Recognition of an HTH domain-containing protein by an antibody Fv

The target, an HTH domain-containing protein from Erysipelotrichaceae (possibly one domain of it): MSRHVFTDEQIKELNNNPYVISVTPKYVNYSEEFKKLFLKDYNDGMPPIDIFKKYGFDPDLLGEQRRHNFVKRIKRQSQRLDGFKDMRKVNSGRP

The starting Fv: VH: QVQLQQSGPELVKPGASVKISCKASGYTFTSYFMSWVKQRPGEGPEWIGRIKARTGIISSTGKFKDKATLTADKSSNTAYIHLSSLTSEDSAVYFCARGDIAFALAYWGQGTTLTVSS VL: DIQMTQSPASLSASVGEAVTITCRLSENVSDNLAWYQQKQGKSPQLLVYRASQLAEGVPSRFSGSGSGTQFSLKINSLQPEDFGTYYCQHVSFESSTFGGGTKLEIK

Here is the predicted structure of the unmutated complex.
């Protein structure tokens, strides 16, 4: 993959999303709020592509590699959190 | 320059439907969400929902889920709101507004006055 | 839906004074709050996004602050063009809510 940077227009589009702290041509810095929301939906069984859509991201704009890398990081983080806390199921809340 | 031009005023009878348009120019229409906002006289704005033409992604409040249908036509750079089963409660000014940073509504149409009168 | 209480509902002030408008929410929204100004008969205009960031072209006499459940808009040294109605807005992708408004009138 020789072309993996965001254009200026794509950077503007990504910066519209409130779950983005910052964007560089190569990197999206997501908020901690988004990471928590993503992890919750992921653990509830929602496919990653649908989670990105749910929070207003265009999955094709992000690209498969960036989505994959983000999911990989969240899985690693989730394993550490799950080791200390089983209360997420109780605290997920049902209306 | 971002410009949002809305269709003209509508006078309709209860029970009818109406379709209000918002023609966009000065930016890549398909890359941004377009929101719709309702405002009755003397009241604050109410956000209805948003649509992105490229992805077909829509979000809306539950209050308007059965009242308003959002569509977008990529070929004409036009967003639409279709309002059904109209009552006097639907009489208001309706705005389109383009989301910008943090989905804040930086660019607004001029508004379309809808009057529902028997 | 998130309950939003904007206060005061109306406010009278003189040119040159400073005023503060507040917005309180029933849930923590982090910094996902915007402020708008609306003149009678006109569309709203964005003033502040992400609680504290000034929108393009907005004079520096406007400032936003707060996070979580309480937010403020301050206007230093009011100008004649600042009179109108002000709204806060909680913004998320899935939903959005405007406050009830604060009408700012000339004293």
């Amino acid at each position: 993959m020789s072309r993996h940077v965001f254009t200026d227009e794509q950077i503007k589009e990504l910066n519209n999303n409130p779950y983005v702290i910052s964007v560089t041509p190569k990197y999206v810095n997501y908020s901690e709020e988004f990471k928590k929301l993503f992890l919750k939906d992921y653990n509830d069984g929602m496919p990653p592509i649908d989670i990105f859509k749910k929070y207003g991201f265009d999955p094709d704009l992000l690209g498969e590699q960036r989505r994959h890398n983000f999911v990989k990081r969240i899985k690693r983080q989730s394993q550490r959190l799950d080791g200390f806390k089983d209360m997420r199921k109780v605290n997920s809340g049902r209306p | 320059q971002v410009q949002l031009q809305q269709s003209g005023p509508e006078l309709v009878k209860p029970g009818a439907s109406v379709k209000i348009s918002c023609k966009a120019s000065g930016y890549t229409f398909t890359s941004y969400f377009m929101s719709w906002v309702k405002q009755r006289p003397g009241e604050g704005p109410e956000w209805i929902g948003r649509i992105k033409a490229r992805t077909g992604i829509i979000s809306s409040t539950g209050k308007f889920k059965d009242k308003a249908t959002l569509t977008a036509d990529k070929s004409s750079n036009t967003a639409y709101i279709h309002l059904s089963s109209l009552t006097s409660e639907d009489s208001a000014v309706y705005f389109c507004a383009r989301g910008d940073i943090a989905f804040a509504l930086a660019y607004w149409g001029q508004g379309t006055t809808l009057t529902v009168s028997s | 839906d998130i309950q939003m209480t904007q206060s005061p509902a109306s406010l009278s002030a003189s040119v040159g004074e400073a005023v503060t408008i507040t917005c309180r929410l029933s849930e923590n929204v982090s910094d996902n709050l915007a402020w708008y100004q609306q003149k009678q008969g006109k569309s709203p205009q964005l003033l502040v996004y992400r609680a504290s960031q000034l929108a393009e072209g907005v004079p520096s006499r406007f400032s936003g602050s707060g996070s979580g459940t309480q937010f403020s808009l301050k206007i230093n040294s009011l100008q004649p063009e600042d009179f109108g109605t002000y709204y806060c807005q909680h913004v998320s992708f899935e939903s959005s809510t405007f406050g009830g408004g604060t009408k700012l009138e000339i004293k």

The site comprised helical target residues, including Glu9, Glu13, Asn16, Glu33 and Lys53 to Tyr55, and the loop segments Asn17 to Tyr19 and Gly56 to Asp58. Initially, heavy CDR2 formed salt bridges with target Glu13 and Asp58, heavy CDR3 lay along Asn16 to Pro18, and light CDR3 covered Lys54 to Gly56.

Binder residues are marked heavy or light, and numbering is sequential along each chain. None of these binders was made or assayed, and all structures and outcomes were computed. Each round mutated the incumbent, the best design up to that point, and was judged against it.

1. Heavy Ile101→Val + light Ser30→His was predicted to favor binding. Heavy Val101, in CDR3, kept the backbone hydrogen bond to target Asn16. In light CDR1, serine had only grazed target Glu33, whereas the larger histidine rested against it. That added contact may explain the gain, although neither mutation was tried alone. Both were carried forward.

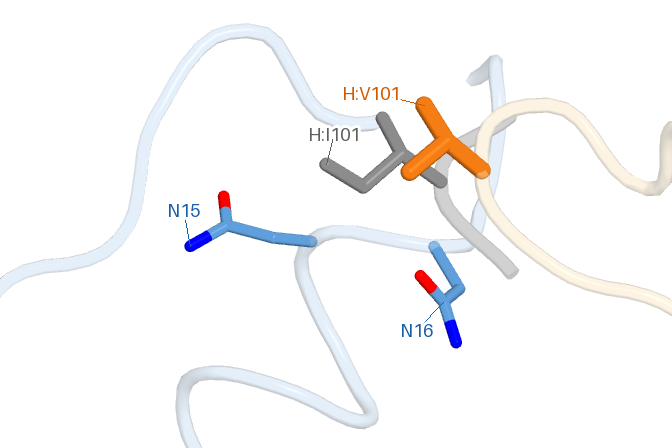
Heavy Ile101→Val, with the old side chain in gray, the new one in orange, and target Asn15 and Asn16 in blue. Here and below, any dashes link polar atoms that lie close in one sampled model; only those that persist from model to model count as bonds in the text.

2. With heavy Arg54→Tyr + heavy Phe103→Gly, modelled engagement of the target was reduced. The CDR2 arginine had formed salt bridges with target Glu13 and Asp58; tyrosine instead lay against Asp58 and hydrogen-bonded to Asp60. Glycine made a backbone hydrogen bond with target Asn16 but gave up the ring's contacts with Asn17 and Pro18. The pose shifted, and heavy Val101 and Ala102 lost their bonds to target Asn16. New contacts from heavy Ser31 and Tyr32 apparently did not compensate.

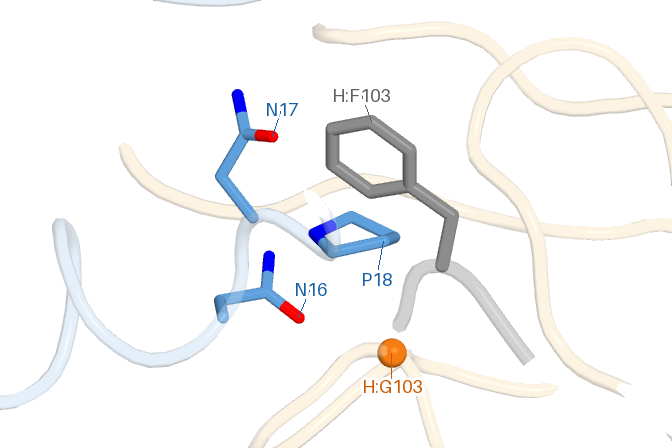
Heavy Phe103→Gly beside target Asn16, Asn17 and Pro18.

3. The computed effect of heavy Phe33→Gln + heavy Val101→Gln + light Phe93→Asn on binding was severely detrimental. Heavy Phe33 had touched target Gly56, heavy Val101 had bonded to target Asn16, and light Phe93 had covered target Lys54 to Gly56. The variant could not be placed reliably. Trading three nonpolar side chains for amides probably removed useful packing.

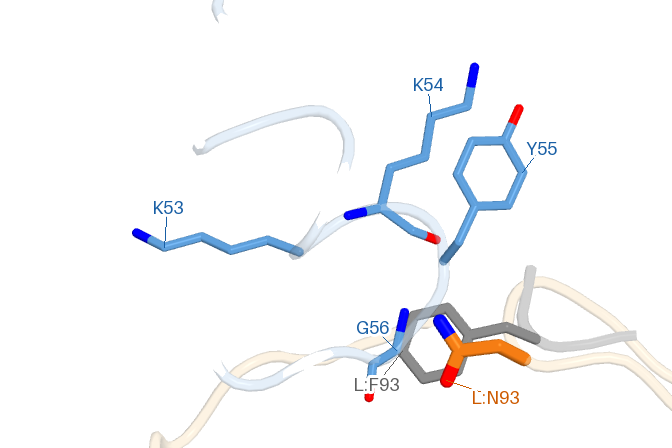
Light Phe93→Asn, overlaid on the earlier design's pose, with target Lys53 to Gly56.

4. For the heavy Ser31→Leu variant, predicted affinity fell. The CDR1 serine had scarcely reached target Glu13. Leucine settled against target Glu9, but heavy Ile57 lost contact with target Lys53, and heavy Val101 lost its bond to target Asn16. A bulky hydrocarbon may have suited this acidic surface poorly.

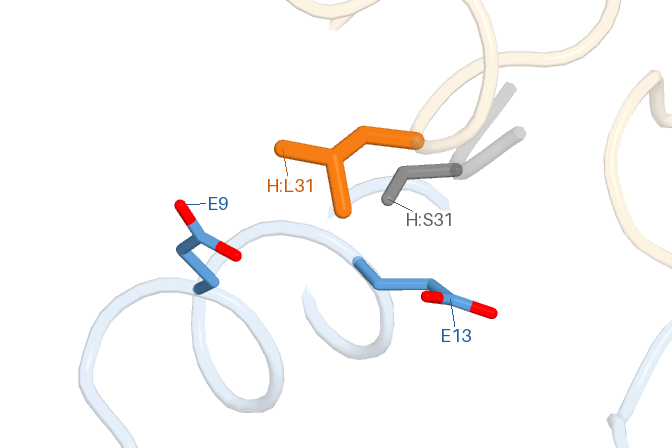
Heavy Ser31→Leu near target Glu9 and Glu13.

5. When the binder took on heavy Tyr32→Val + heavy Arg54→Tyr + heavy Ala102→Val, its expected engagement was greatly impaired. The original tyrosine had brushed target Asn16, the alanine had bonded to that residue's backbone, and the arginine had paired with Glu13 and Asp58. No dependable pose emerged. Loss of the charge was a plausible contributor, as was crowding by a branched residue in CDR3.

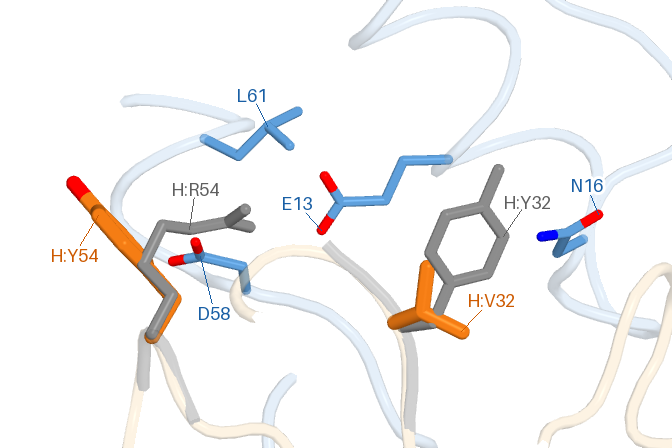
Heavy Arg54→Tyr + heavy Tyr32→Val, overlaid on the earlier design's pose, with target Glu13, Asn16, Asp58 and Leu61.

6. Heavy Thr55→Arg was predicted to be strongly unfavorable for binding. The CDR2 threonine had rested on target Asp58, and with arginine the binding geometry became uncertain. A nearby carboxylate might seem to invite a cation, but a long, charged side chain may have been hard to accommodate beside heavy Lys52 and Arg54.

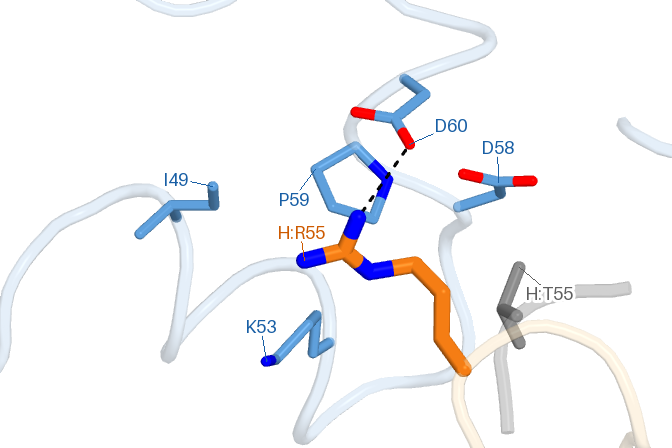
Heavy Thr55→Arg with target Lys53, Asp58, Pro59 and Asp60.

7. Heavy Ser31→Leu + heavy Phe103→Ser sharply reduced modelled engagement. Leucine again met target Glu9. The new serine hydrogen-bonded to the backbone of target Asn16 and still touched Pro18, but lacked the ring's contact with Asn17. Heavy Ala102 switched its backbone bond from target Asn16 to Asn15. Since leucine alone had cost less in round 4, removing the ring appeared to add a penalty that hydrogen bonding did not repay.

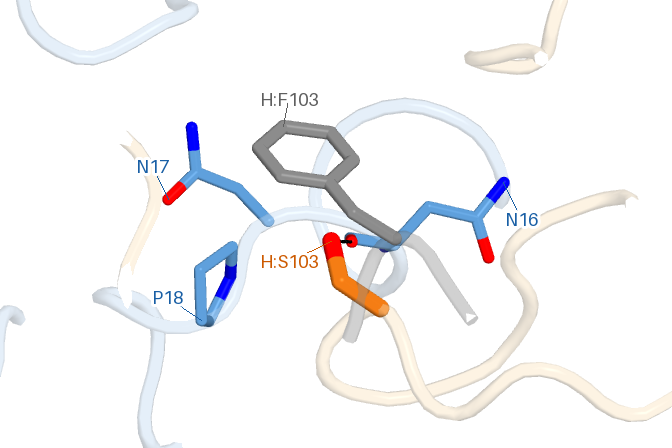
Heavy Phe103→Ser beside target Asn16, Asn17 and Pro18.

8. The predicted effect of heavy Ser31→Lys + heavy Thr55→Asn + heavy Asp100→Tyr on binding was highly detrimental. The serine and aspartate had made marginal contact with target Glu13 and Asn16, respectively, while the threonine had lain against Asp58. Without a trustworthy pose for the variant, the contacts did not explain the loss.

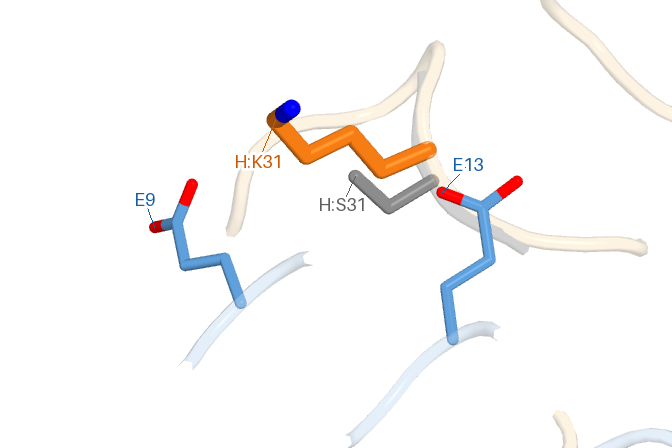
Heavy Ser31→Lys near target Glu9 and Glu13.

9. For the heavy Phe33→Val variant, computed affinity fell steeply. The CDR1 ring had lain over target Gly56, and no reliable pose was found without it. Glycine leaves its backbone accessible to a flat aromatic face, and valine, though also hydrophobic, was probably too short to substitute.

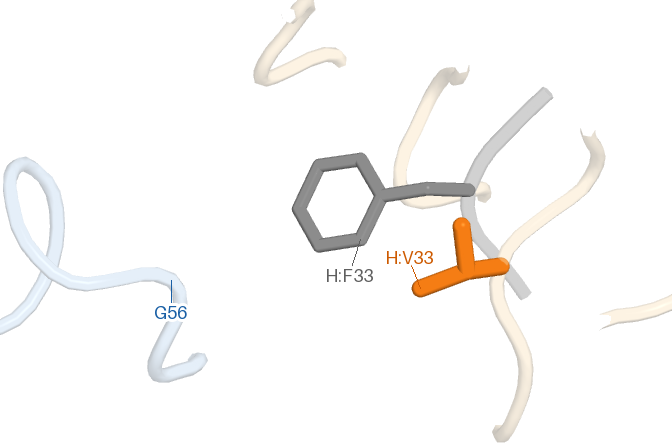
Heavy Phe33→Val with target Gly56.

10. Once the binder carried heavy Ile57→Phe + light Arg50→Val, its engagement was expected to be badly impaired. The isoleucine had leaned on target Lys53, and the arginine had lightly touched Asn17, Pro18 and Val20. The variant's placement was uncertain. Extra bulk in heavy CDR2 or loss of a long polar side chain in light CDR2 could have been responsible.

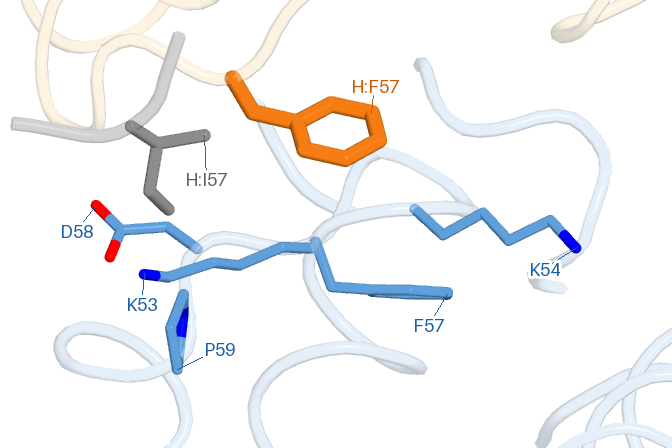
Heavy Ile57→Phe with target Lys53, Lys54 and Phe57 to Pro59.

11. Heavy Arg54→His + heavy Asp100→Gly + heavy Val101→Thr was computed to be very unfavorable for binding. No convincing complex formed in the model. Histidine, shorter and mostly neutral, was unlikely to reproduce arginine's salt bridges to target Glu13 and Asp58. The two CDR3 mutations may also have loosened the loop beside target Asn16.

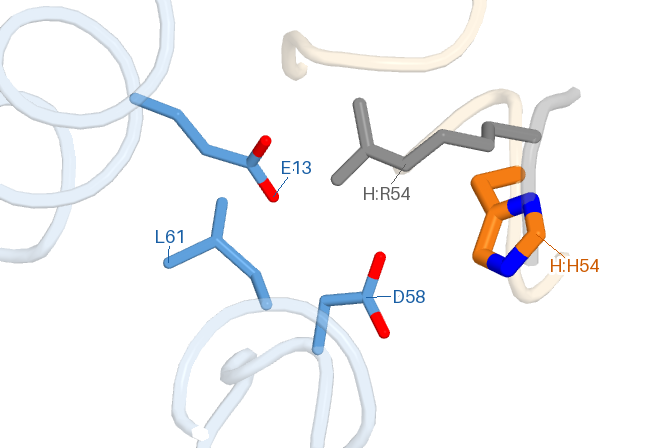
Heavy Arg54→His with target Glu13, Asp58 and Leu61.

12. With light Asn32→His, modelled engagement improved. The CDR1 asparagine had only skimmed target Pro18 and Glu33, whereas histidine both pressed against Glu33 and hydrogen-bonded to it. The imidazole ring presumably offered the reach and the donor group that this carboxylate could use. The variant became the incumbent.

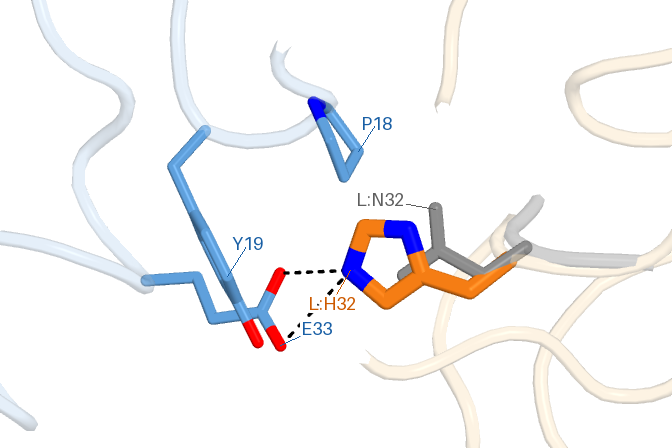
Light Asn32→His beside target Pro18, Tyr19 and Glu33.

13. The effect of heavy Asp100→Ile + heavy Val101→Thr on binding was predicted to be severely detrimental. The aspartate had hardly touched target Asn16, and the valine had bonded to it through backbone atoms, which threonine also possesses. Nevertheless, the variant had no reliable pose, suggesting that one or both original side chains helped to shape CDR3.

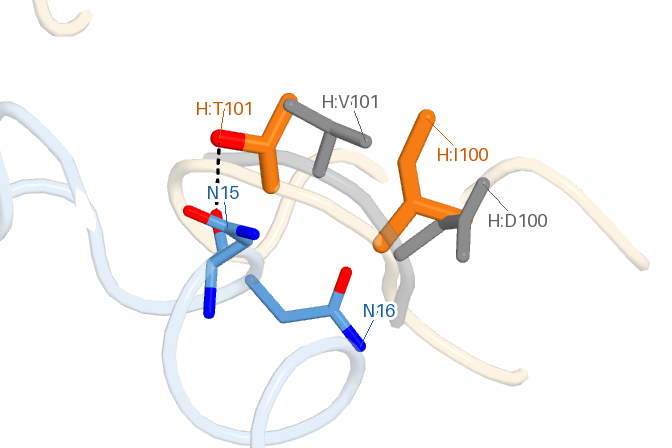
Heavy Asp100→Ile + heavy Val101→Thr near target Asn15 and Asn16.

14. For the light Phe93→Val + light Glu94→Ile + light Ser96→Asp variant, predicted affinity rose. Where phenylalanine had covered target Lys54 to Gly56, valine met Pro18, Tyr19 and Tyr55. Isoleucine retained glutamate's contact with target Lys54 and added Tyr55. Light residue 96 made no lasting contact in either form. Target Tyr19 also gained packing from light His32 and a backbone hydrogen bond from light Ser92. Aliphatic side chains may have fitted better among these rings, though no single mutation could be credited. All three were carried forward.

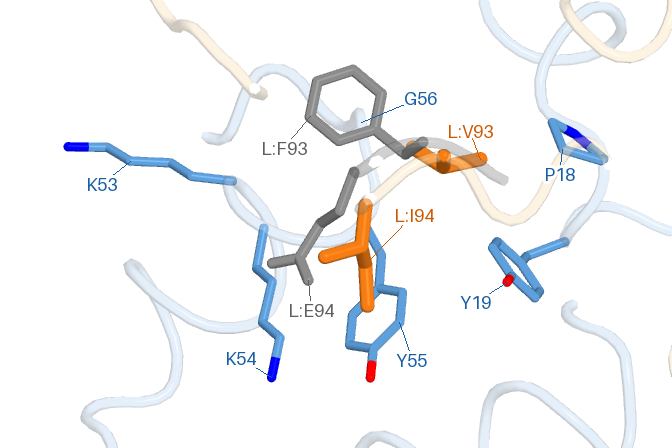
Light Phe93→Val + light Glu94→Ile with target Pro18, Tyr19 and Lys53 to Gly56.

15. When the binder acquired heavy Ser31→Asp + heavy Phe103→Asp, its expected engagement was greatly impaired. In the incumbent, the serine now hydrogen-bonded to target Glu9, while the phenylalanine spanned Asn16 to Pro18 and made a backbone bond with Asn16. The variant could not be positioned with confidence. One carboxylate may have repelled target Glu9, and the other was probably a poor replacement for a nonpolar ring.

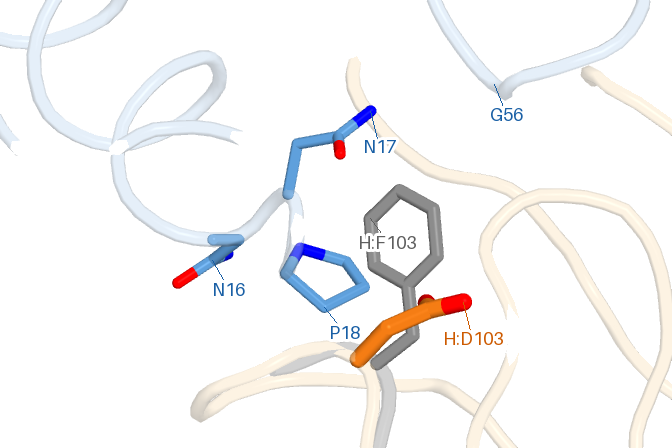
Heavy Phe103→Asp, overlaid on the earlier design's pose, with target Asn16 to Pro18 and Gly56.

16. Heavy Arg54→Tyr, on its own, sharply reduced modelled engagement. Arginine had bridged target Glu13 and Asp58, and with neutral tyrosine no dependable pose remained. This round isolated a mutation seen in rounds 2 and 5, and supported the inference that a cation between the two carboxylates anchored the complex.

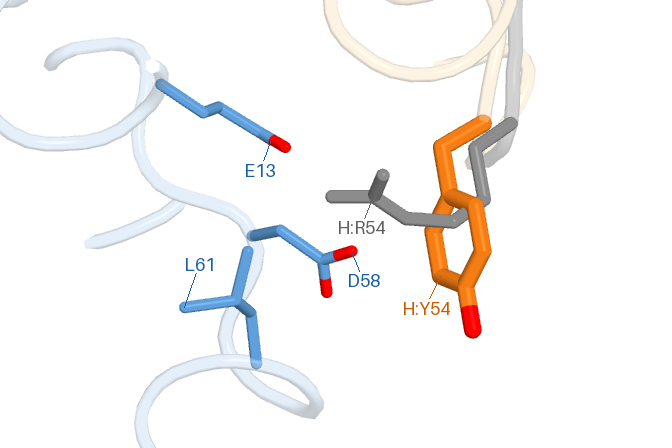
Heavy Arg54→Tyr, overlaid on the earlier design's pose, with target Glu13, Asp58 and Leu61.

17. The computed effect of heavy Lys52→His + light Val93→Ile on binding was roughly neutral. Histidine replaced lysine's salt bridge to target Glu13 with a hydrogen bond, and isoleucine kept valine's contacts with Pro18, Tyr19 and Tyr55. Heavy Thr28 lost a hydrogen bond to target Glu9 as heavy Ser31 gained packing there, and light His32 lost contact with target Tyr19. The incumbent was retained.

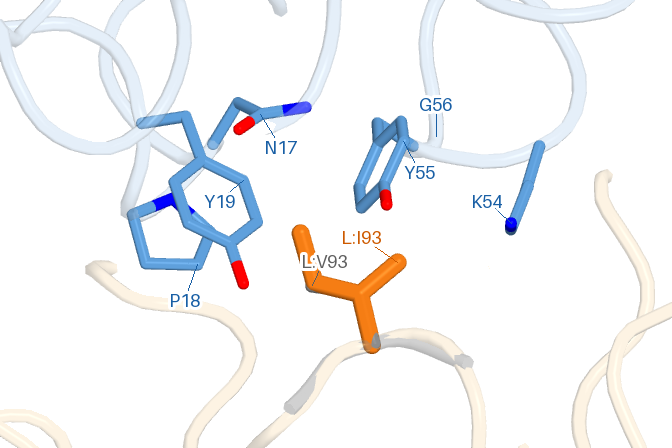
Light Val93→Ile with target Asn17 to Tyr19 and Lys54 to Gly56.

The best design overall was that of round 14, carrying heavy Ile101→Val + light Ser30→His + light Asn32→His + light Phe93→Val + light Glu94→Ile + light Ser96→Asp. Its interface was modelled with confidence, and its predicted binding was far better than that of the starting Fv.

The final Fv: VH: QVQLQQSGPELVKPGASVKISCKASGYTFTSYFMSWVKQRPGEGPEWIGRIKARTGIISSTGKFKDKATLTADKSSNTAYIHLSSLTSEDSAVYFCARGDVAFALAYWGQGTTLTVSS VL: DIQMTQSPASLSASVGEAVTITCRLSENVHDHLAWYQQKQGKSPQLLVYRASQLAEGVPSRFSGSGSGTQFSLKINSLQPEDFGTYYCQHVSVISDTFGGGTKLEIK

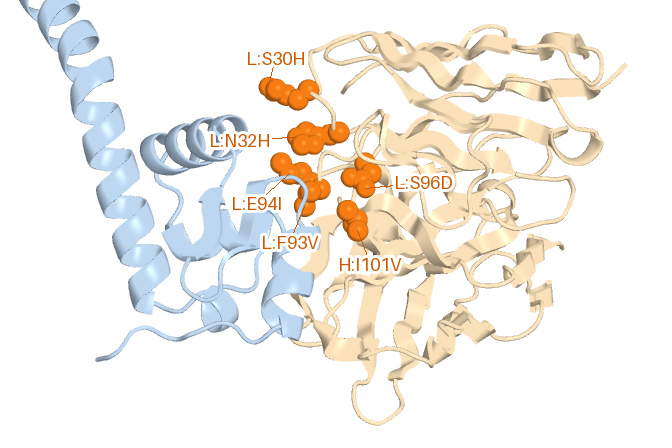
The whole final complex, with the target in pale blue, the binder in pale orange and the mutated side chains as orange spheres.

Against this target, the predictions favored a largely conserved heavy-chain core. Single mutations supported arginine at heavy 54 between target Glu13 and Asp58, an aromatic ring at heavy 33 over target Gly56, a compact threonine at heavy 55 and a small polar residue at heavy 31. Combined mutations suggested keeping heavy Phe103 against target Asn17 and Pro18, together with a heavy CDR3 conformation that presented its backbone to target Asn16.

On the light chain, the predictions favored histidine at 32 facing target Glu33 and, as parts of combinations, histidine at 30 and branched aliphatic residues at 93 and 94 against the surface formed by target Pro18, Tyr19, Lys54 and Tyr55. They argued against neutralizing heavy 54, removing the rings at heavy 33 or 103, adding bulk at heavy 31 or 55, and replacing heavy Asp100 and Val101 together.